# Fitting a minibinder to a DUF2693 domain-containing protein

A valine on a helix marks this site on the target, a DUF2693 domain-containing protein from Bacteroidales. A 65-residue minibinder starts with hydrophobic side chains gathered against it.

Target sequence: MKKQVTVTKENREFLEKAFKVSSVMIWKALTFESDTDLARRIRKLAVERGGIEMCFCPVLETMHDSDGYMRQYLPNGVMLEFNKNDGNGSVFFKGKEVRHYDQVMVSEIKFIQGWAMTLK

Starting binder: GLSERELYLAIAKEAEKEYPHYINIYREYLEMSDEELDDWWEYLKQFVPPTPKTLELIERVERLQ

Here is the predicted structure of the unmutated complex.
């Protein structure tokens, strides 16, 4: 189990532009895989912009459904729904779609999960 | 037999048949170090569609760990 700083897609893209680094570098910084001065600065700004340090990834039930969707169920009642054919994703909470994503990458899903666990 | 790294790559390649290229599960495996793959295996495993081939490969990885 690893620590991470959860961020929105918008803030992750902001961090990439602000520090002029690749998405891989942002991933390594936010997941504590890098501890350089740059990585620490990235994490500090992420938290200042509302990122949340989490010490535990949620336990997931993952379903690979026959309709071509992958669905993940979080312990707080969130459902994540990813269309494996086009890469679109949706976050459902209390029976409503609260977020939609175009062209989701697998590494991005970890941050979506972290953000989704903050929903009340 | 295949090394742990070679098994991870085989799993990614089999999973890619179910995922469009722009989701890039194969590319993400290639970008990770061996230590990252070991650390992230439980997370990455959830994105592998359960087919007879992928389940066999997953078992082989876990026997090496």
């Amino acid at each position: 189990m690893k620590k991470q700083v959860t961020v929105t897609k918008e803030n992750r893209e902001f961090l990439e532009k602000a520090f002029k680094v690749s998405s891989v570098m942002i991933w390594k910084a936010l997941t504590f895989e890098s501890d350089t001065d740059l990585a620490r600065r990235i994490r500090k700004l992420a938290v200042e912009r509302g990122g949340i340090e989490m010490c535990f990834c949620p336990v997931l039930e993952t379903m690979h459904d026959s309709d071509g969707y992958m669905r993940q169920y979080l312990p707080n009642g969130v459902m994540l729904e990813f269309n494996k054919n086009d890469g679109n994703g949706s976050v459902f909470f209390k029976g409503k779609e609260v977020r939609h994503y175009d062209q989701v990458m697998v590494s991005e899903i970890k941050f979506i999960q972290g953000w989704a666990m903050t929903l009340k | 037999g295949l090394s742990e790294r070679e098994l991870y790559l085989a799993i990614a390649k089999e999973a890619e048949k179910e995922y469009p290229h722009y989701i890039n599960i194969y590319r993400e495996y290639l970008e990770m170090s061996d230590e990252e793959l070991d650390d992230w295996w439980e997370y990455l495993k959830q994105f592998v569609p359960p087919t007879p081939k992928t389940l066999e490969l997953i078992e082989r990885v876990e026997r090496l760990q």

None of these binders has been made or tested; all structures and outcomes are computed. Each mutant alters binder residues in the best design so far, initially the starting binder, and is compared with that design. Changes carry forward only where stated.

## Mutant 1

Problem. Glu28, in helix 2, hydrogen-bonds to target Ser107; Gln46, in helix 3, to target Thr62, His64 and Gln72. Does Glu28Tyr/Gln46Asn show enhanced predicted affinity?

Solution. No, diminished. No reliable binding arrangement emerges. Tyrosine removes a carboxylate and asparagine shortens an amide's reach, so either could break hydrogen bonds.

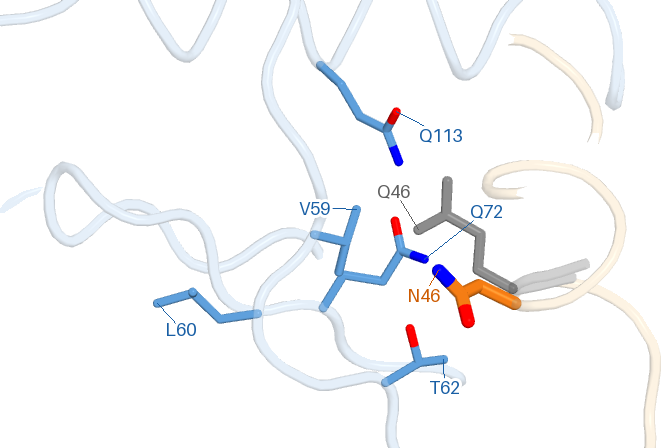
Gln46Asn near target Thr62 and Gln72, with the old side chain gray, the new one orange and target residues blue. Each close-up shows one of several predicted models, with close polar atoms joined by dashes; the text counts only contacts that most of the models share.

## Mutant 2

Problem. Loop residue Tyr22 touches target Gly87, while Gln46 bonds to target Thr62 and Gln72. Does Tyr22Ser/Gln46Tyr improve modelled binding?

Solution. No, it declines, and the binder's placement is uncertain. Lost aromatic surface at 22 or excess bulk at 46 could be responsible.

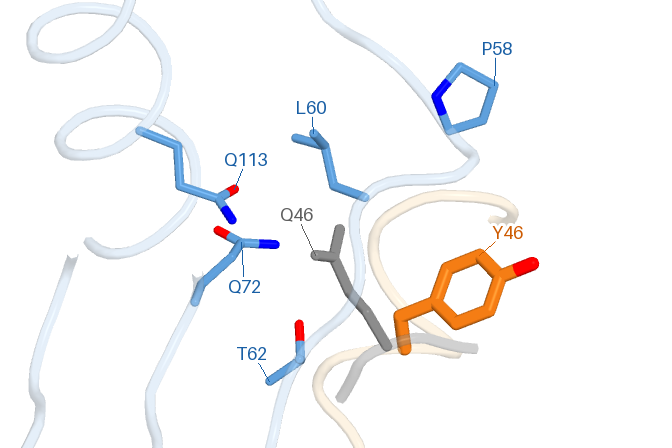
Gln46Tyr near target Leu60, Thr62 and Gln72.

## Mutant 3

Problem. In helix 3, Asp39 forms a salt bridge with target Lys2, and Phe47 rests against target Met70, Val106 and Ile109. Is Asp39Glu/Phe47Gly expected to make the binder stickier?

Solution. No, likely less sticky. The complex is poorly defined. Glycine probably leaves the hydrophobic patch uncovered and loosens the helix, though Glu39 may contribute.

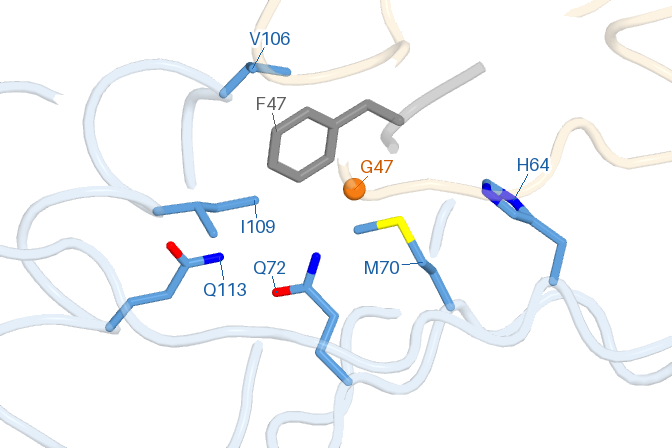
Phe47Gly, laid onto the earlier pose, near target Met70, Val106 and Ile109.

## Mutant 4

Problem. Loop residue Tyr19 lies against target Lys84; Glu28 contacts target Met105 and Ser107. Is Tyr19Gln/Glu28His predicted to bind more strongly?

Solution. No, it appears to bind more weakly, with no dependable fit. Losing either the ring or the carboxylate could explain this.

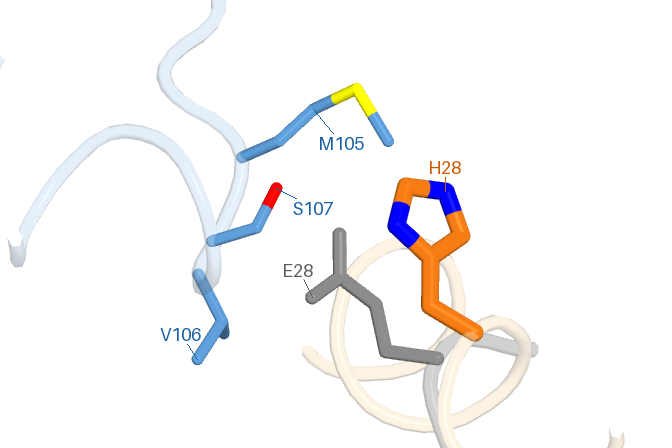
Glu28His, laid onto the earlier pose, near target Met105 and Ser107.

## Mutant 5

Problem. Loop residue Ile23 touches target Val106. Trp40, in helix 3, contacts target Trp27, Thr31 and Lys110 and hydrogen-bonds to target Glu33. Does Ile23Leu/Trp40Thr enhance predicted affinity?

Solution. Yes, and both changes carry forward. Leu23 has no consistent partner here, and Thr40 only grazes target Val106 and Ser107. However, binder Tyr43 gains target Ile109 and Gln113, and binder Asp39 escapes the like charge of target Glu33. Removing the bulky tryptophan may let helix 3 resettle, but neither change is isolated.

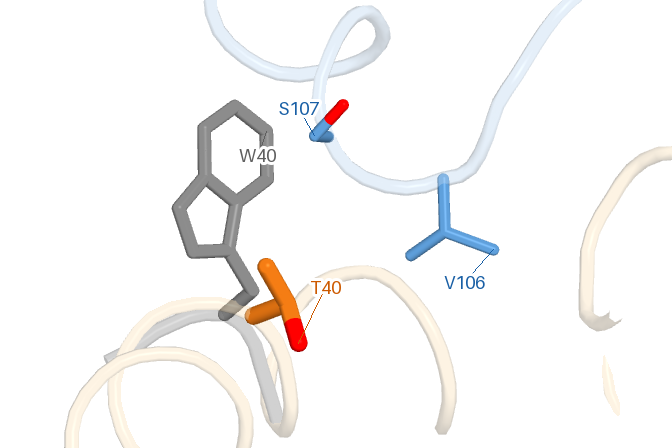
Trp40Thr near target Val106 and Ser107, with the old binder laid onto the new pose.

## Mutant 6

Problem. Glu4, in helix 1, has no lasting target contact. Compared with the best design so far, does Glu4Lys improve modelled binding?

Solution. No, it declines sharply, and placement becomes unreliable. Contacts do not explain this; the charge reversal may disturb the binder itself.

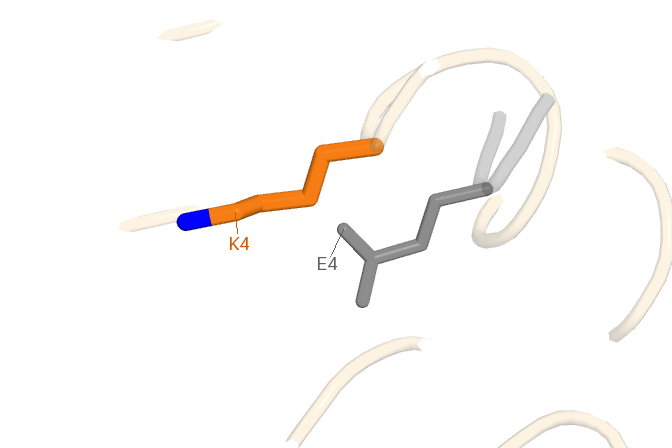
Glu4Lys, with no target residue close enough to draw.

## Mutant 7

Problem. Loop residue His21 leans on target Asn85 and Asp86. Is His21Ile expected to make the binder stickier?

Solution. No, likely unchanged. Ile21 meets target Lys84 and Gly87, with a backbone-to-backbone hydrogen bond to the lysine. The new contacts seem to offset those lost.

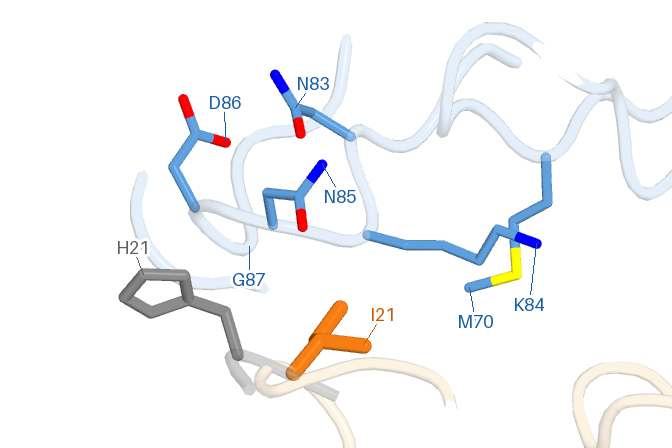
His21Ile beside target Lys84, Asn85, Asp86 and Gly87.

## Mutant 8

Problem. Ile25, in helix 2, touches target Val106. Is Ile25Glu predicted to bind more strongly?

Solution. No, more weakly. Glu25 contacts target Met105 and Val106 and hydrogen-bonds to the target backbone at Val106 and Ser107. Those bonds may not repay the cost of stripping water from a polar group.

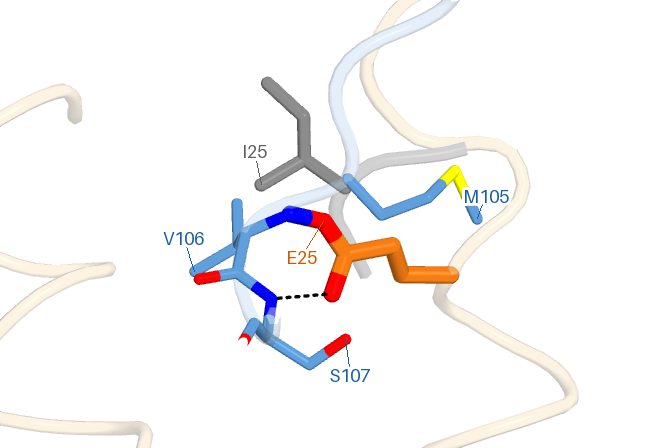
Ile25Glu near target Met105, Val106 and Ser107, with the old binder laid onto the new pose.

## Mutant 9

Problem. Tyr19 still rests on target Lys84. Does Tyr19Asp show enhanced predicted affinity?

Solution. No, greatly diminished, with no trustworthy arrangement. An opposite charge looks attractive, but a broad ring may suit lysine's hydrocarbon stem better than a short acid does.

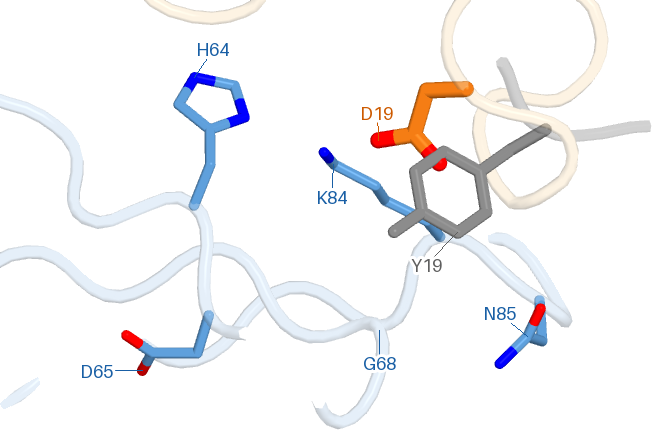
Tyr19Asp, laid onto the earlier pose, near target Asp65 and Lys84.

## Mutant 10

Problem. Tyr22 now lies against target Met70. Does Tyr22Phe improve modelled binding?

Solution. No, it declines steeply, and the binder finds no convincing position. Only the hydroxyl is removed, suggesting that it matters, although the contacts do not show why.

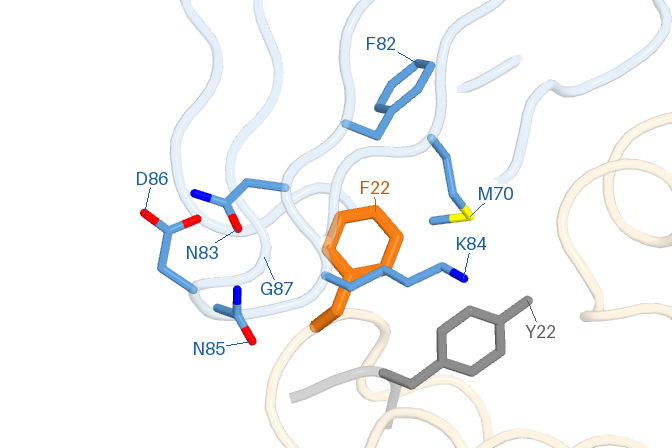
Tyr22Phe, laid onto the earlier pose, near target Met70, Lys84 and Gly87.

## Mutant 11

Problem. Glu28 hydrogen-bonds to target Val106 and Ser107; Leu44, in helix 3, brushes that valine. Is Glu28Leu/Leu44Pro expected to make the binder stickier?

Solution. No, likely far less sticky. The fit is uncertain. Leucine's side chain cannot hydrogen-bond and proline tends to break helices, so either could be responsible.

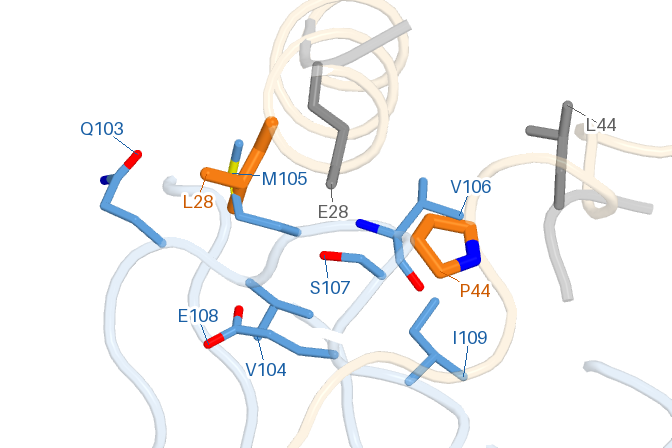
Glu28Leu/Leu44Pro, laid onto the earlier pose, near target Met105, Val106 and Ser107.

## Mutant 12

Problem. Tyr19 contacts target Lys84, and Tyr29, in helix 2, grazes target Val106. Is Tyr19Asp/Tyr29Met predicted to bind more strongly?

Solution. No, more weakly. Asp19 keeps the lysine contact, Met29 has no regular partner, and binder Phe47 loses target Thr62 and Gln72. The setback is smaller than with Tyr19Asp alone, so Met29 may partly compensate.

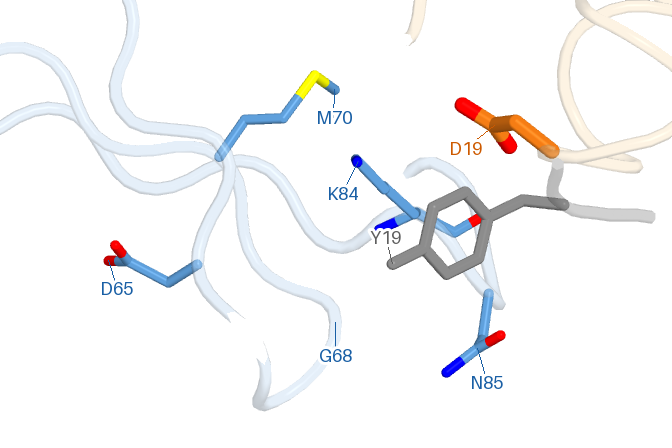
Tyr19Asp near target Asp65, Met70 and Lys84.

## Mutant 13

Problem. Ile25 touches target Val106; Phe47 nestles among target Thr62, Met70, Gln72, Phe82 and Ile109. Does Ile25Tyr/Phe47Glu enhance predicted affinity?

Solution. No, it is greatly diminished, and no clear complex emerges. Putting a charge in a largely hydrophobic patch is probably costly, though Tyr25 may also interfere.

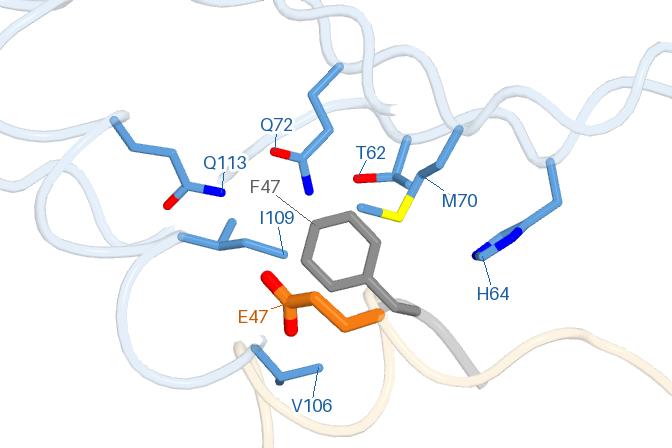
Phe47Glu near target Met70, Gln72 and Ile109.

## Mutant 14

Problem. His21 contacts target Asn85 and Asp86. Does His21Glu improve modelled binding?

Solution. No, it declines. Glu21 keeps the same neighbors. Since uncharged isoleucine is tolerated here, repulsion from target Asp86 is a plausible cause.

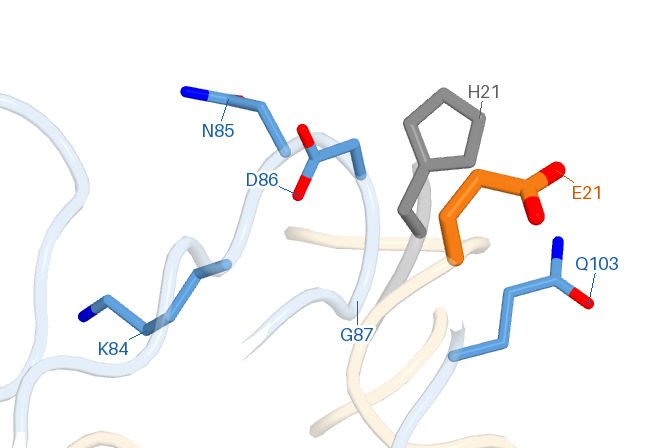
His21Glu beside target Asn85 and Asp86.

## Mutant 15

Problem. Glu31, in helix 2, makes no sustained target contact. Is Glu31Gln expected to make the binder stickier?

Solution. Yes, likely stickier, and the change carries forward. Gln31 also stays off the target, but binder Leu23 gains a backbone-to-backbone hydrogen bond with target Val106 and contact with target Ile109. Binder Tyr43 trades some packing for a bond to the backbone of target Lys110. Removing the charge may adjust the fit indirectly.

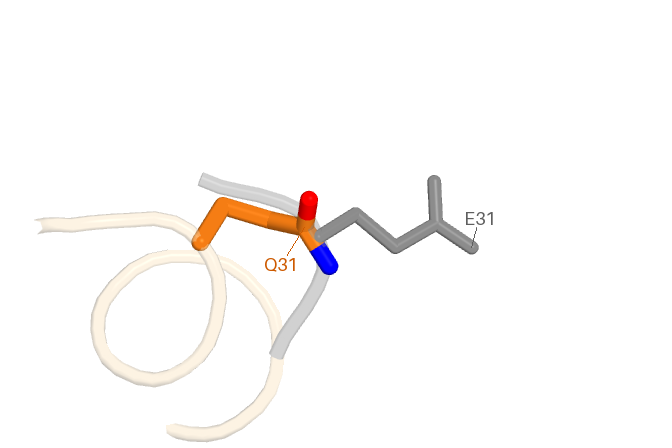
Glu31Gln, with no target residue within drawing range.

## Mutant 16

Problem. In the best design so far, Ile25 no longer consistently touches the target. Is Ile25Gln predicted to bind more strongly?

Solution. No, far more weakly. Gln25 contacts target Met105 and Val106 and bonds to the backbone of target Val104, while binder Leu23 loses its hold on Val104. As with glutamate, a polar group here seems to cost more than its bonds return.

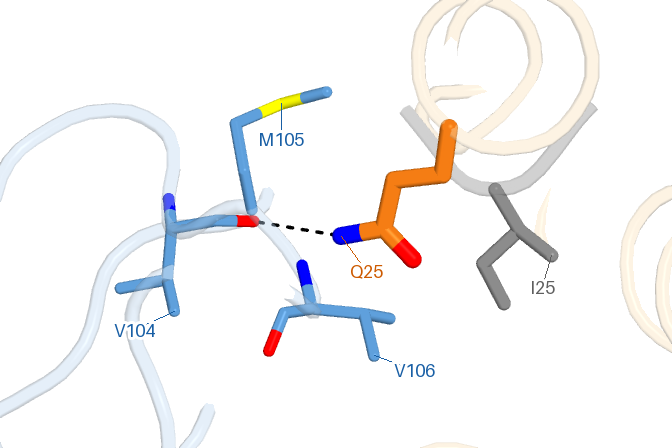
Ile25Gln beside target Val104, Met105 and Val106.

## Mutant 17

Problem. Loop residue Pro50 sits against target His64. Does Pro50Thr show enhanced predicted affinity?

Solution. No, greatly diminished. Thr50 loses that contact, and binder Leu23 and Tyr43 lose their bonds to target Val106 and Lys110, respectively. Proline's rigid ring may both cover the histidine and steady the binder.

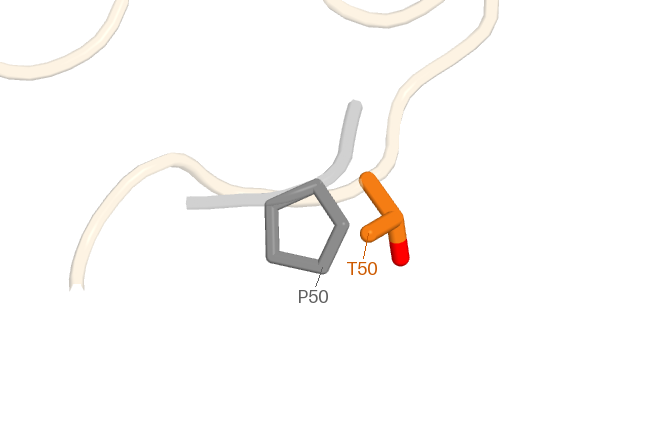
Pro50Thr, with the old binder laid onto the new pose and no target residue near enough to draw.

## Mutant 18

Problem. Tyr29, in helix 2, now lacks a regular target partner. Does Tyr29Phe improve modelled binding?

Solution. Yes, it improves, and the change is kept. Phe29 likewise has no partner, but binder Tyr43 gains target Cys57 and Pro58, and binder Gln46 bonds to that proline's backbone. The effect seems indirect, perhaps through packing within the binder.

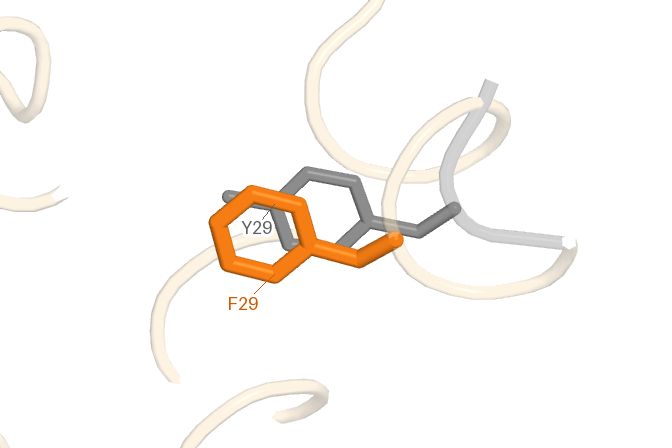
Tyr29Phe, with no target residue close enough to show.

## Mutant 19

Problem. Leu23 fits against target Val104, Val106 and Ile109, with a backbone bond to Val106. Is Leu23Phe expected to make the binder stickier?

Solution. No, likely far less sticky. Phe23 keeps those contacts and adds target Met70 and Phe82, but binder Tyr43 loses target Cys57, Pro58 and Gln113. The larger side chain may lever helix 3 out of place.

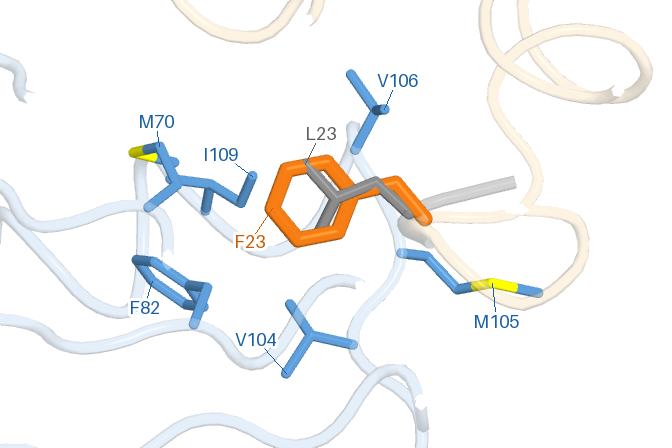
Leu23Phe among target Met70, Phe82, Val104, Val106 and Ile109.

## What the target wants

The best design overall is mutant 18, carrying Ile23Leu/Tyr29Phe/Glu31Gln/Trp40Thr. It is predicted to bind far better than the start, with a confidently modelled interface.

Final binder: GLSERELYLAIAKEAEKEYPHYLNIYREFLQMSDEELDDTWEYLKQFVPPTPKTLELIERVERLQ

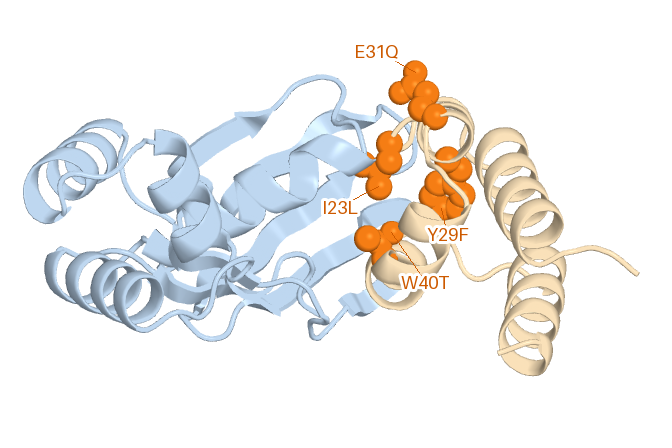
The final complex, with the target pale blue, the binder pale orange and side chains that differ from the start as orange spheres.

The predictions favor well-fitted hydrophobic cover for target Val106 and Ile109: leucine at binder position 23 and phenylalanine at 47, which also meets target Met70. Around this patch, binder Glu28 hydrogen-bonds to target Ser107, binder Tyr43 to target Lys110 and Gln113, and binder Gln46 to target Pro58, Leu60, Thr62, His64 and Gln72. Positions 28, 46 and 47 change only alongside others, and 43 never changes, so their preferences are less certain.

In the binder's loops, the predictions favor Tyr19 and Tyr22 against target Lys84, Pro50 against target His64, and histidine or isoleucine at 21. Off the interface, they favor Phe29, Gln31 and retaining Glu4. A small threonine at 40 does well together with Leu23.

They disfavor an acid at binder position 19 or 21, glutamate or glutamine at 25, phenylalanine at 22 or 23, and probably glycine or proline within helix 3. Extra contacts at one position are a poor trade when they unsettle the rest of the interface.